A surface that mixes aromatic rings, aliphatic side chains and charged groups poses a chemical problem: a binder must cover the greasy parts without stranding the polar ones away from water. The site considered here, on UPF0225 protein HI_0277, spreads such a mixture across helices, strands and loops. All structures and binding outcomes below were computed, and none came from an assay.

Target sequence: MSEISTALSLENCPCQSSHHYADCCGKFHLRQAFPETAEQLMRSRYTAYVLKNIPYIVVTTVPSQQTLLKPRLLQEWADNTTWLGLEILKTESLTKTQSAVEFKAIFQGEECEQAHQERSIFVKIEDRWYFVDPTVSLPTMKQPCVCGSGKKFKHCCGGFL

Starting 63-residue minibinder: QIFFYYYPFFQFPLAYFILKKRSKNKKNPGFYKRLIKKMEKLAKEGDKEAMLEFLRYVIEVLE

Predicted structure:
């Protein structure tokens, strides 16, 4: 709560959208609104890492994957990382419920400044966007998708990972 | 230094952080240093599936 309260006093959102934090990512962190696009969700998750708000990272991950995350490790990493910038490179609507966001994030790691570029997959479940985490245990391609659609993973989120 | 990755959101740098921390503070630092070299080799080779499997091992098993 203290990191979120401190961020509400900031003039610009850390996600570098040029909007004030309260009107950009802050409203999503406070659950006053929900991201309407995968890009809005991705920006809000980046800002959550900047503000060390790991509970937001957990609740915005596909629900079936949330118990597979390691919040203590995520918290420790966030506590030891300084974020330097975010650039959205590309957004894609893949289906009505899946989107991709490619982005570059710059951060100061333990030994040097690092750039991370990623193409992340997001899925909309009951009108809310979630991150699909491919680094936790996944169903097989023939098993039901992590998103709860009932489709085979191969023919749903898995086809885009 | 700038790295280009096609890996999940922050999982590559998270795994690197875990391994570097373990190599400094664990009884068997040589093991973790070898895993760092393997990670770097996998990134150089560009085998996405091998890298994802390695990241799952580091994050889920070695925490």
């Amino acid at each position: 709560m203290s990191e979120i309260s401190t961020a509400l006093s900031l003039e610009n959102c850390p996600c570098q959208s040029s909007h004030h934090y309260a009107d950009c990512c802050g409203k999503f962190h406070l659950r006053q609104a929900f991201p309407e696009t995968a890009e809005q969700l991705m920006r809000s998750r980046y800002t959550a890492y900047v503000l060390k708000n790991i509970p937001y990272i957990v609740v915005t991950t596909v629900p079936s994957q949330q118990t597979l995350l390691k919040p203590r490790l995520l918290q420790e990493w966030a506590d030891n990382t300084t974020w330097l910038g975010l650039e959205i490179l590309k957004t894609e609507s893949l289906t009505k419920t899946q989107s991709a966001v490619e982005f570059k994030a710059i951060f100061q790691g333990e030994e040097c400044e690092q750039a991370h570029q990623e193409r992340s997959i997001f899925v909309k479940i009951e009108d809310r966007w979630y991150f699909v985490d491919p680094t936790v245990s996944l169903p097989t391609m023939k098993q039901p998708c992590v998103c709860g659609s009932g489709k085979k993973f191969k023919h749903c989120c898995g086809g885009f990972l | 230094q700038i790295f280009f990755y096609y890996y999940p959101f922050f999982q590559f740098p998270l795994a690197y952080f875990i391994l570097k921390k373990r190599s400094k503070n664990k009884k068997n630092p040589g093991f973790y240093k070898r895993l760092i070299k393997k990670m770097e080799k996998l990134a150089k080779e560009g085998d996405k599936e091998a890298m994802l499997e390695f990241l799952r091992y580091v994050i889920e098993v070695l925490e």

Initially, the binder's first helix placed F10, P13, L14 and F17 around target W77. Its N-terminal loop ran beside a target strand, and its third helix met the target loop bearing P134 and T135. Each candidate was made by mutating the current lead, the best binder so far.

## Candidate 1: F3W+F4R

With F3W+F4R, the binder was predicted to hold the target much as the starting design did. Both positions, in the N-terminal loop, only grazed the target before and after mutation, which suggested little to gain or lose there. The starting design remained the current lead.

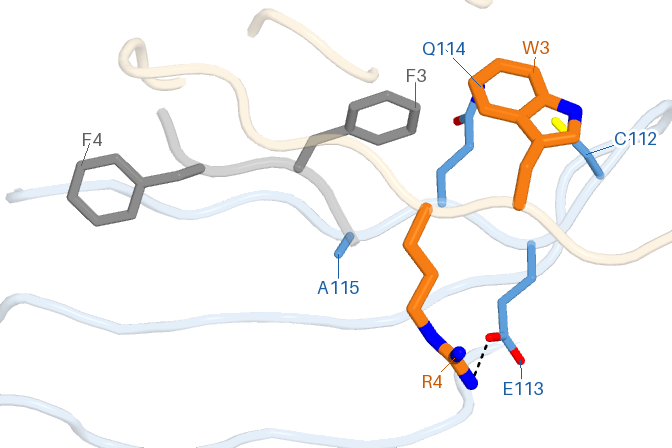
F3W+F4R near target Q114 and A115, with the old binder laid onto the new pose, old side chains gray, new ones orange and target residues blue. The close-ups each come from a single predicted structure, whose polar contacts are dashed; a bond that most other predictions lack is treated as absent in the text.

## Candidate 2: P13L+E49K+E60D

Predicted binding strength for P13L+E49K+E60D was higher than for the current lead, and all three mutations were kept. Binder L13 retained proline's contacts with target W77, F107 and H116 and also reached W83. In the third helix, position 49 made no steady contact, while E60D lost a hydrogen bond to the backbone of target S137. Leucine plausibly filled the aromatic pocket better, although it was not tested alone.

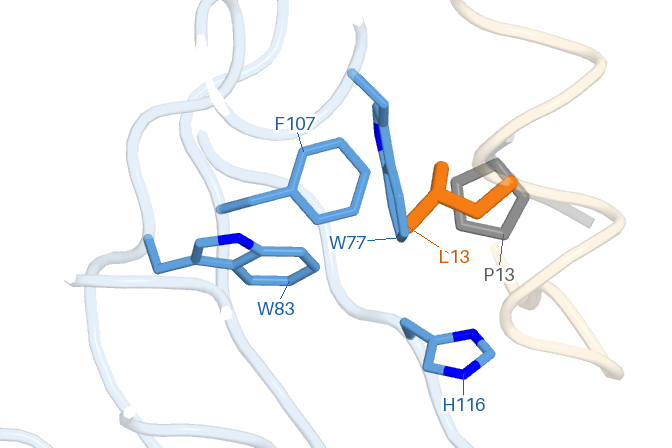
P13L among target W77, W83, F107 and H116.

## Candidate 3: L14E

The L14E variant was expected to bind far worse and was discarded. Binder L14 had rested against L73, L74 and W77 on the target helix; with glutamate, the complex could not be modelled reliably. The likely cause was the cost of stripping water from a carboxylate against nonpolar neighbors.

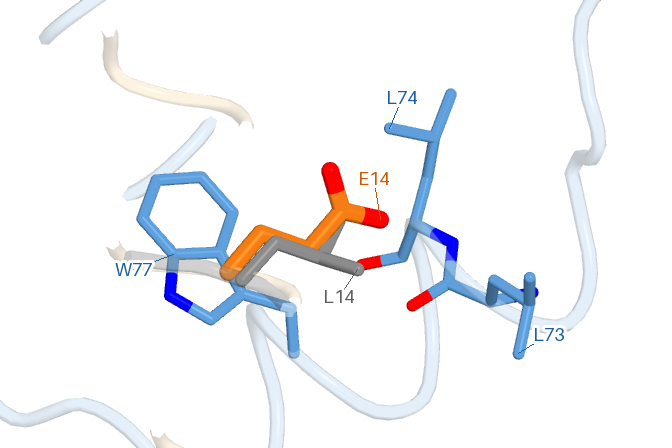
L14E beside target L73, L74 and W77.

## Candidate 4: F3T+Y5I+F10R

With F3T+Y5I+F10R, the modelled binder held on about as tightly as the current lead, which stayed in place. Loop positions 3 and 5 lost their contacts. In the first helix, R10 kept phenylalanine's packing against target Y49 and W77 and its backbone hydrogen bond to E118, but lost W83 and H116 and approached the like charge of target R45. Arginine's long hydrocarbon stem may have partly replaced the ring.

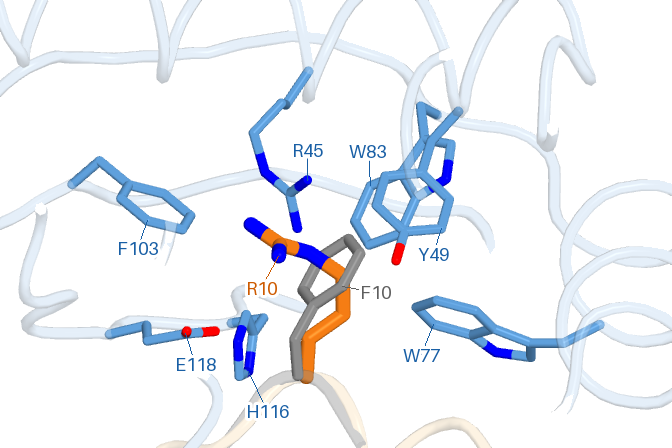
F10R among target R45, Y49, W77, W83, H116 and E118.

## Candidate 5: Y7F+Q11E+F17N

Computed binding strength for Y7F+Q11E+F17N was lower than for the current lead. Binder Y7 had contacted target F107 and H116, binder Q11 had hydrogen-bonded to target D133, and binder F17 had covered target W77 and N80. No dependable pose emerged. Repulsion between E11 and that aspartate, or loss of the ring at 17, could have contributed.

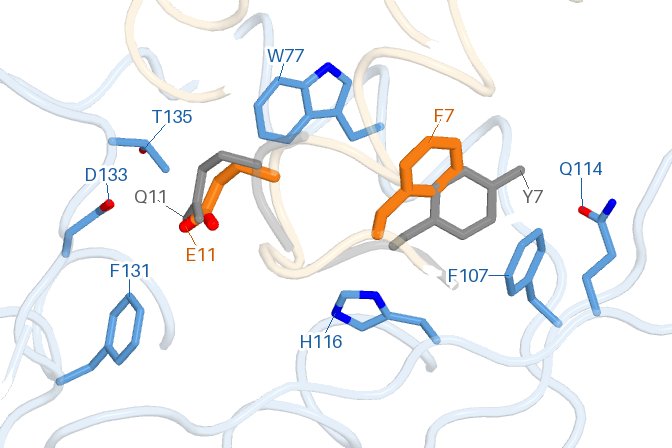
Y7F+Q11E near target F107, H116, D133 and T135.

## Candidate 6: F17N

The F17N variant was predicted to bind worse, so this mutation alone sufficed to do harm. Again the binder's placement was uncertain. Small, polar asparagine probably could not replace the cover that phenylalanine had given target W77 and N80.

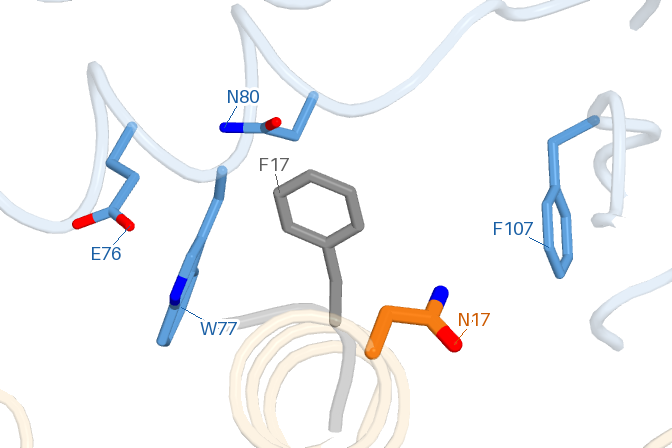
F17N near target E76, W77, N80 and F107.

## Candidate 7: L14M+E63D

With L14M+E63D, the binder was predicted to bind more tightly and became the current lead. Binder M14 touched the same target L73, L74 and W77 as leucine, and terminal D63 preserved the salt bridge to target K70. Binder F17 shifted from target N80 to F107. Flexible methionine may have fitted the patch more closely, but the unchanged partners of both mutated residues left the gain unexplained.

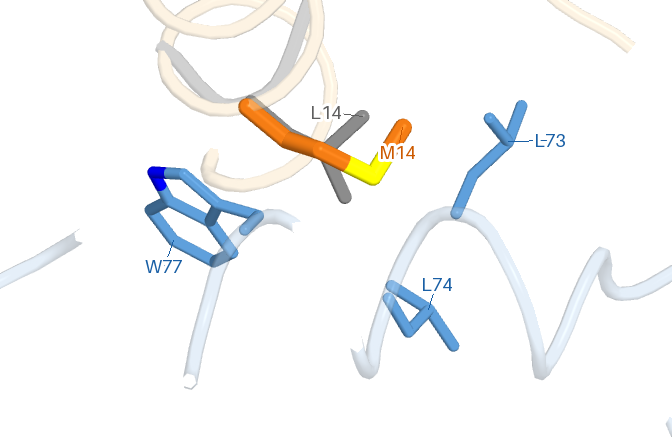
L14M beside target L73, L74 and W77.

## Candidate 8: F3H+I18R+D63V

Modelled binding strength for F3H+I18R+D63V was far lower than for the current lead. In the first helix, I18 had packed against target L73, E76 and W77; arginine kept only E76, forming a salt bridge as binder R22 lost its own to that residue. D63V removed the bridge to target K70, and F3H gave up target Q114. The new ion pair apparently could not repay these combined losses.

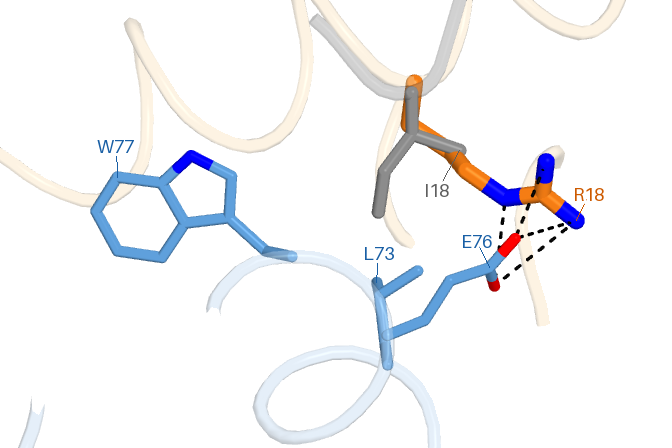
I18R beside target L73, E76 and W77.

## Candidate 9: Q1L+Y5I+I18L

The Q1L+Y5I+I18L variant was expected to bind better and was carried forward. Loop positions 1 and 5 still only brushed the target, while L18 kept target L73 and E76 but not W77. Elsewhere, binder D63 gained a salt bridge to target R72, and binder R56 gained packing against target V136. The benefit may have come from small adjustments across the interface.

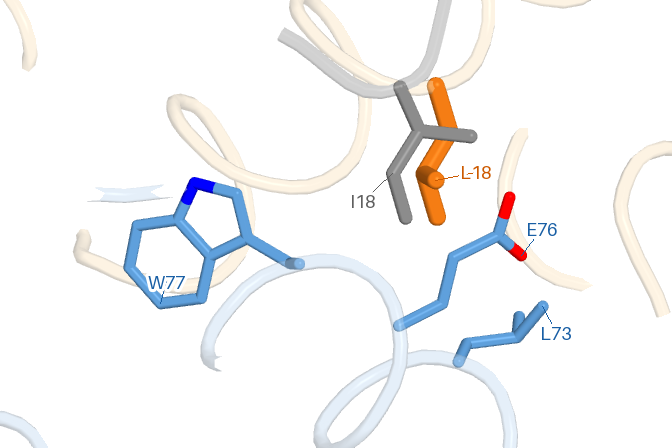
I18L beside target L73, E76 and W77.

## Candidate 10: L13Y+K21Y

With L13Y+K21Y, the binder was predicted to bind far more loosely, and no convincing pose was found. Binder L13 had nestled among target W77, F107 and H116, and binder K21 had paired with target E76. Tyrosine may have been too bulky for the pocket at 13, but removing the charge at 21 could also have mattered.

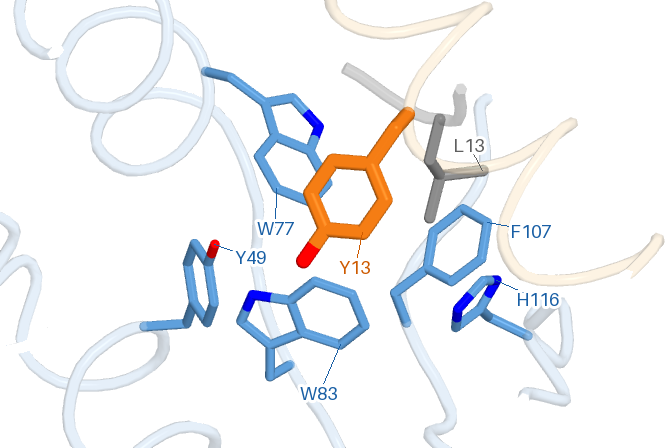
L13Y among target W77, F107 and H116, with the variant laid onto the earlier design's pose.

## Candidate 11: I5K+M14E

Computed binding strength for I5K+M14E fell far below that of the current lead, leaving no reliable pose. Binder I5 had merely skimmed target A115, whereas M14 had covered target L73, L74 and W77. Given the earlier L14E result, charge on this hydrophobic patch was the likelier cause.

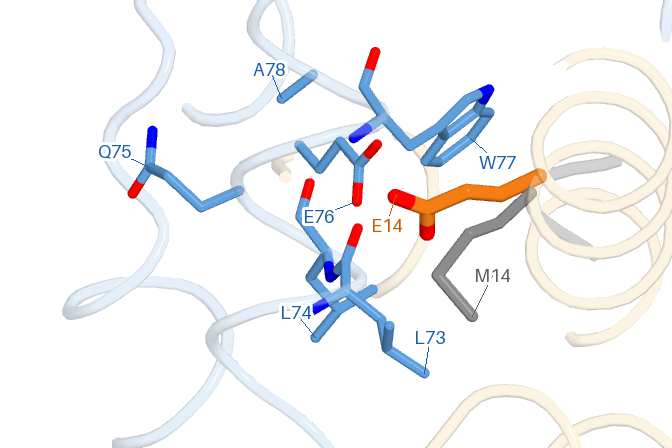
M14E near target L73, L74 and W77, with the variant laid onto the earlier design's pose.

## Candidate 12: Y7M

The Y7M variant was predicted to bind about the same and was not adopted. This loop position hydrogen-bonded to target H116 through its backbone both before and after, which probably explained its indifference to the exchange of side chains.

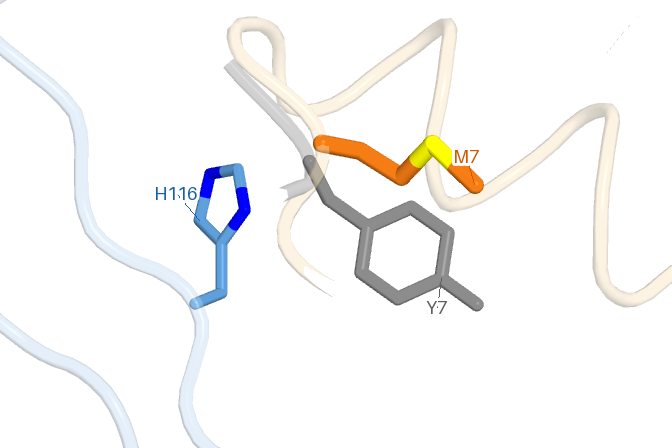
Y7M beside target H116.

## Candidate 13: F9D+L62I+D63N

With F9D+L62I+D63N, the binder was expected to bind more loosely. In the loop, F9D gave up packing against target P134 and put a negative charge near target E118. At the C-terminus, I62 still touched target L73, but N63 exchanged salt bridges to target K70 and R72 for hydrogen bonds to R72. Either electrostatic change could have been responsible.

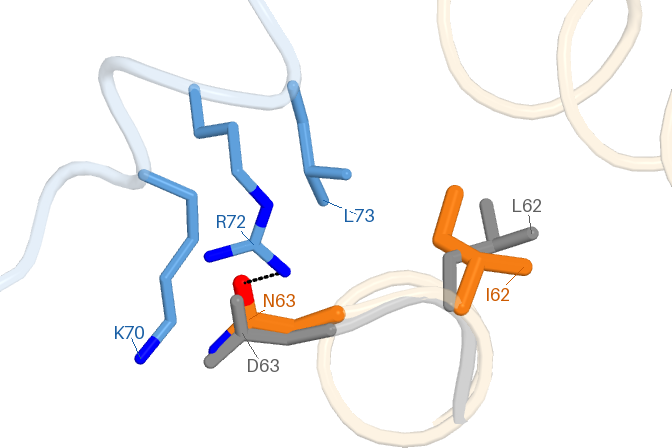
L62I+D63N near target K70, R72 and L73.

## Candidate 14: K24L+R56P

Predicted binding strength for K24L+R56P was lower than for the current lead. Binder K24 had scarcely reached target E110, but R56 had hydrogen-bonded to the backbone of target P134 and V136 and lain against T135 and V136. Neither replacement made steady contact. Proline, lacking an amide hydrogen, may also have distorted the third helix.

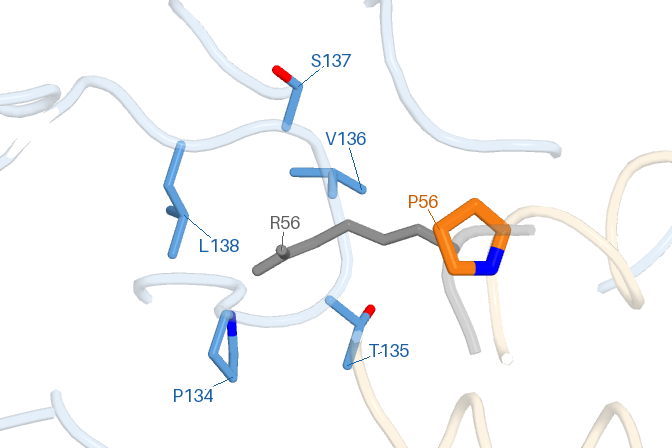
R56P near target P134, T135 and V136.

## Candidate 15: F4I+F17R+R22K

The F4I+F17R+R22K variant bound worse in the prediction. Binder R17 left target W77, instead touching F107 and hydrogen-bonding to the backbone of N80 and Q108. Binder F10 and L13 also lost that tryptophan, although Q11 and L18 gained it. R22K lost the salt bridge to target E76, and F4I lost only a glancing contact. Disturbed packing around the tryptophan offered one plausible explanation.

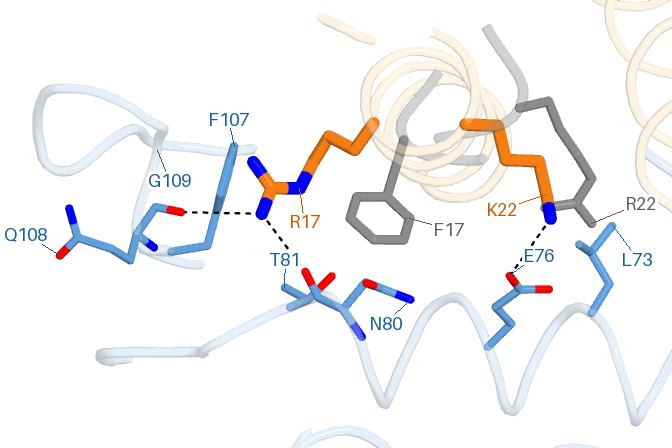
F17R+R22K near target E76, N80, F107 and Q108.

## Candidate 16: Y7M+P8K+F17M

With Y7M+P8K+F17M, the binder was predicted to bind more tightly and became the current lead. Binder M17 kept target W77 and exchanged N80 for F107, a nonpolar setting suited to methionine. Position 7 lost its contact and position 8 remained marginal, yet binder F3 and I5 gained backbone hydrogen bonds to target E113 and A115. Removing proline may have let the loop settle there, though binder R56 lost contacts. No mutation could be credited alone.

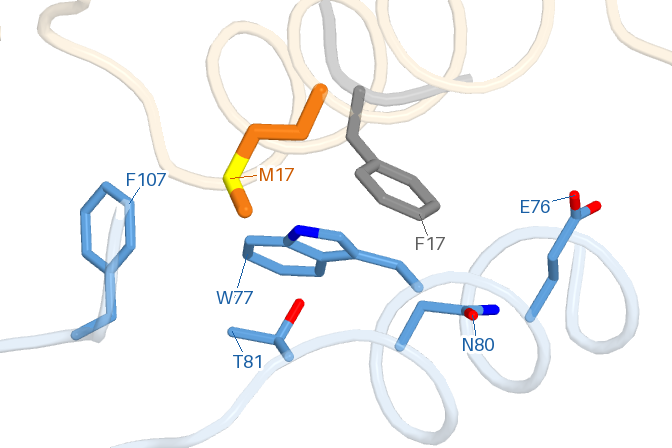
F17M near target W77, N80 and F107.

## Candidate 17: F4Y+Q11G+G30E+I59L

Modelled binding strength for F4Y+Q11G+G30E+I59L exceeded that of the current lead, and the set was retained. Binder Y4 preserved packing against target K104 and A115 and added a hydrogen bond to K104, presumably through its hydroxyl. Q11G surrendered hydrogen bonds to target D133 and T135, while binder F9 and F12 gained packing, perhaps using the freed space. Position 30, in the second helix, made no steady contact, and L59 kept target K70 but lost L73.

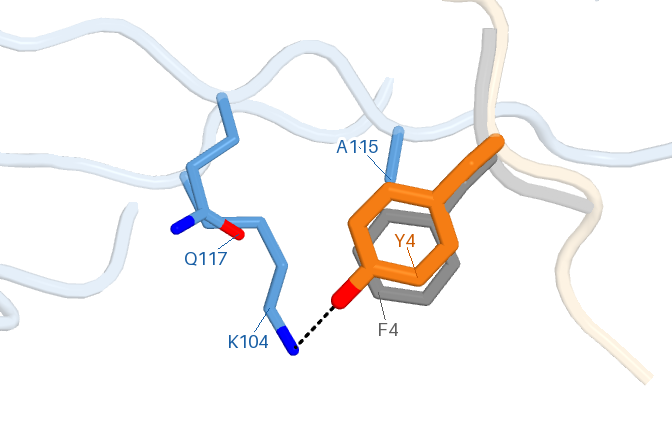
F4Y near target K104, A115 and Q117.

## Candidate 18: F31Y

The F31Y variant was expected to bind about the same and was set aside. Neither ring, in the second helix, made steady contact with the target, so the added hydroxyl probably had little to act on.

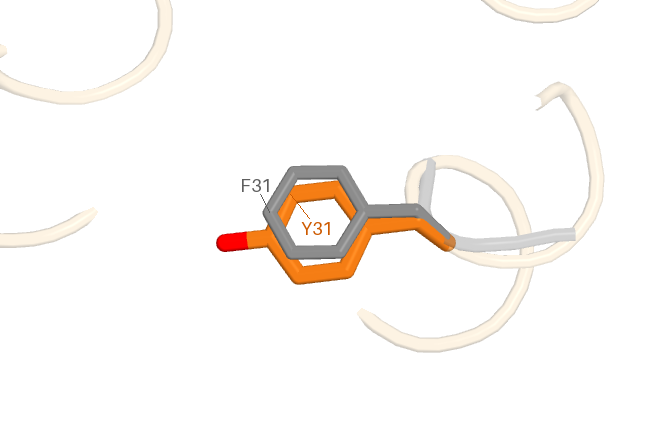
F31Y, with no target residue close enough to be drawn.

## Candidate 19: I2N

With I2N, the binder was predicted to bind more tightly, and the mutation was kept. Isoleucine had packed against target I106, E113, Q114 and A115; asparagine instead hydrogen-bonded to Q114. Binder F3 lost its backbone pairing, while Y4 gained packing against target F107 and Q114 and a hydrogen bond to E110. The polar residue apparently favored a different seating of the loop.

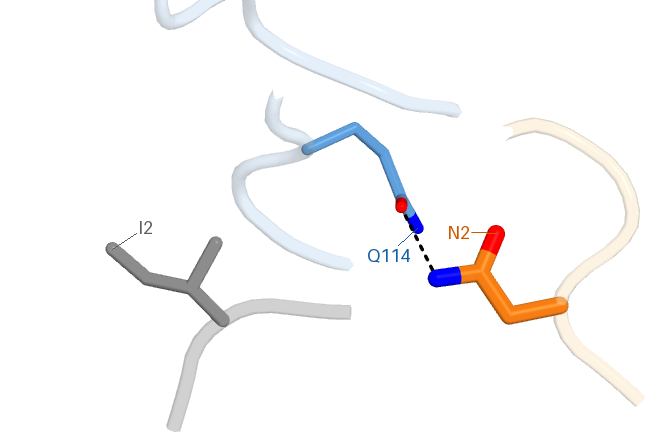
I2N beside target Q114, with the old binder laid onto the new pose.

## The resulting design

Candidate 19 was the best design overall and was predicted to bind far better than the start, with a confidently modelled interface.

Final sequence: LNFYIYMKFFGFLMAYMLLKKRSKNKKNPEFYKRLIKKMEKLAKEGDKKAMLEFLRYVLDVLD

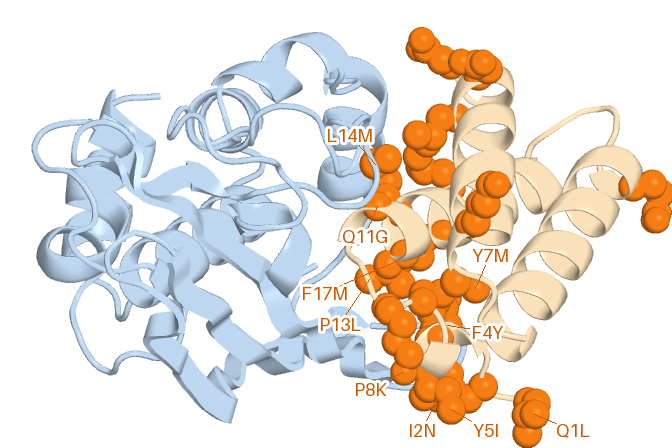
The whole final complex, with the target pale blue, the binder pale orange and side chains that differ from the start as orange spheres.

The predictions favored a nonpolar helical face, formed by binder F10, L13, M14, M17 and L18, around target W77 and its neighbors L73, L74, F107 and H116. Leucine suited positions 13 and 18, and methionine 14 and 17, although each arrived with other mutations. Position 10 remained aromatic but tolerated arginine in one combination.

Around this core, the favored design supplied complementary charges: binder K20 for target E110, R22 for target E76, and D60 and D63 for the basic patch at target K70 and R72. Binder F9, F12, L52 and L55 covered target T135, while N2 and Y4 offered hydrogen bonds from the more permissive N-terminal loop.

The predictions argued most directly against glutamate at binder position 14 and asparagine at 17. With less certainty, because other mutations accompanied them, they also disfavored tyrosine at 13, arginine at 17 or 18, aspartate at 9, proline at 56 and loss of the acidic side chain at 63.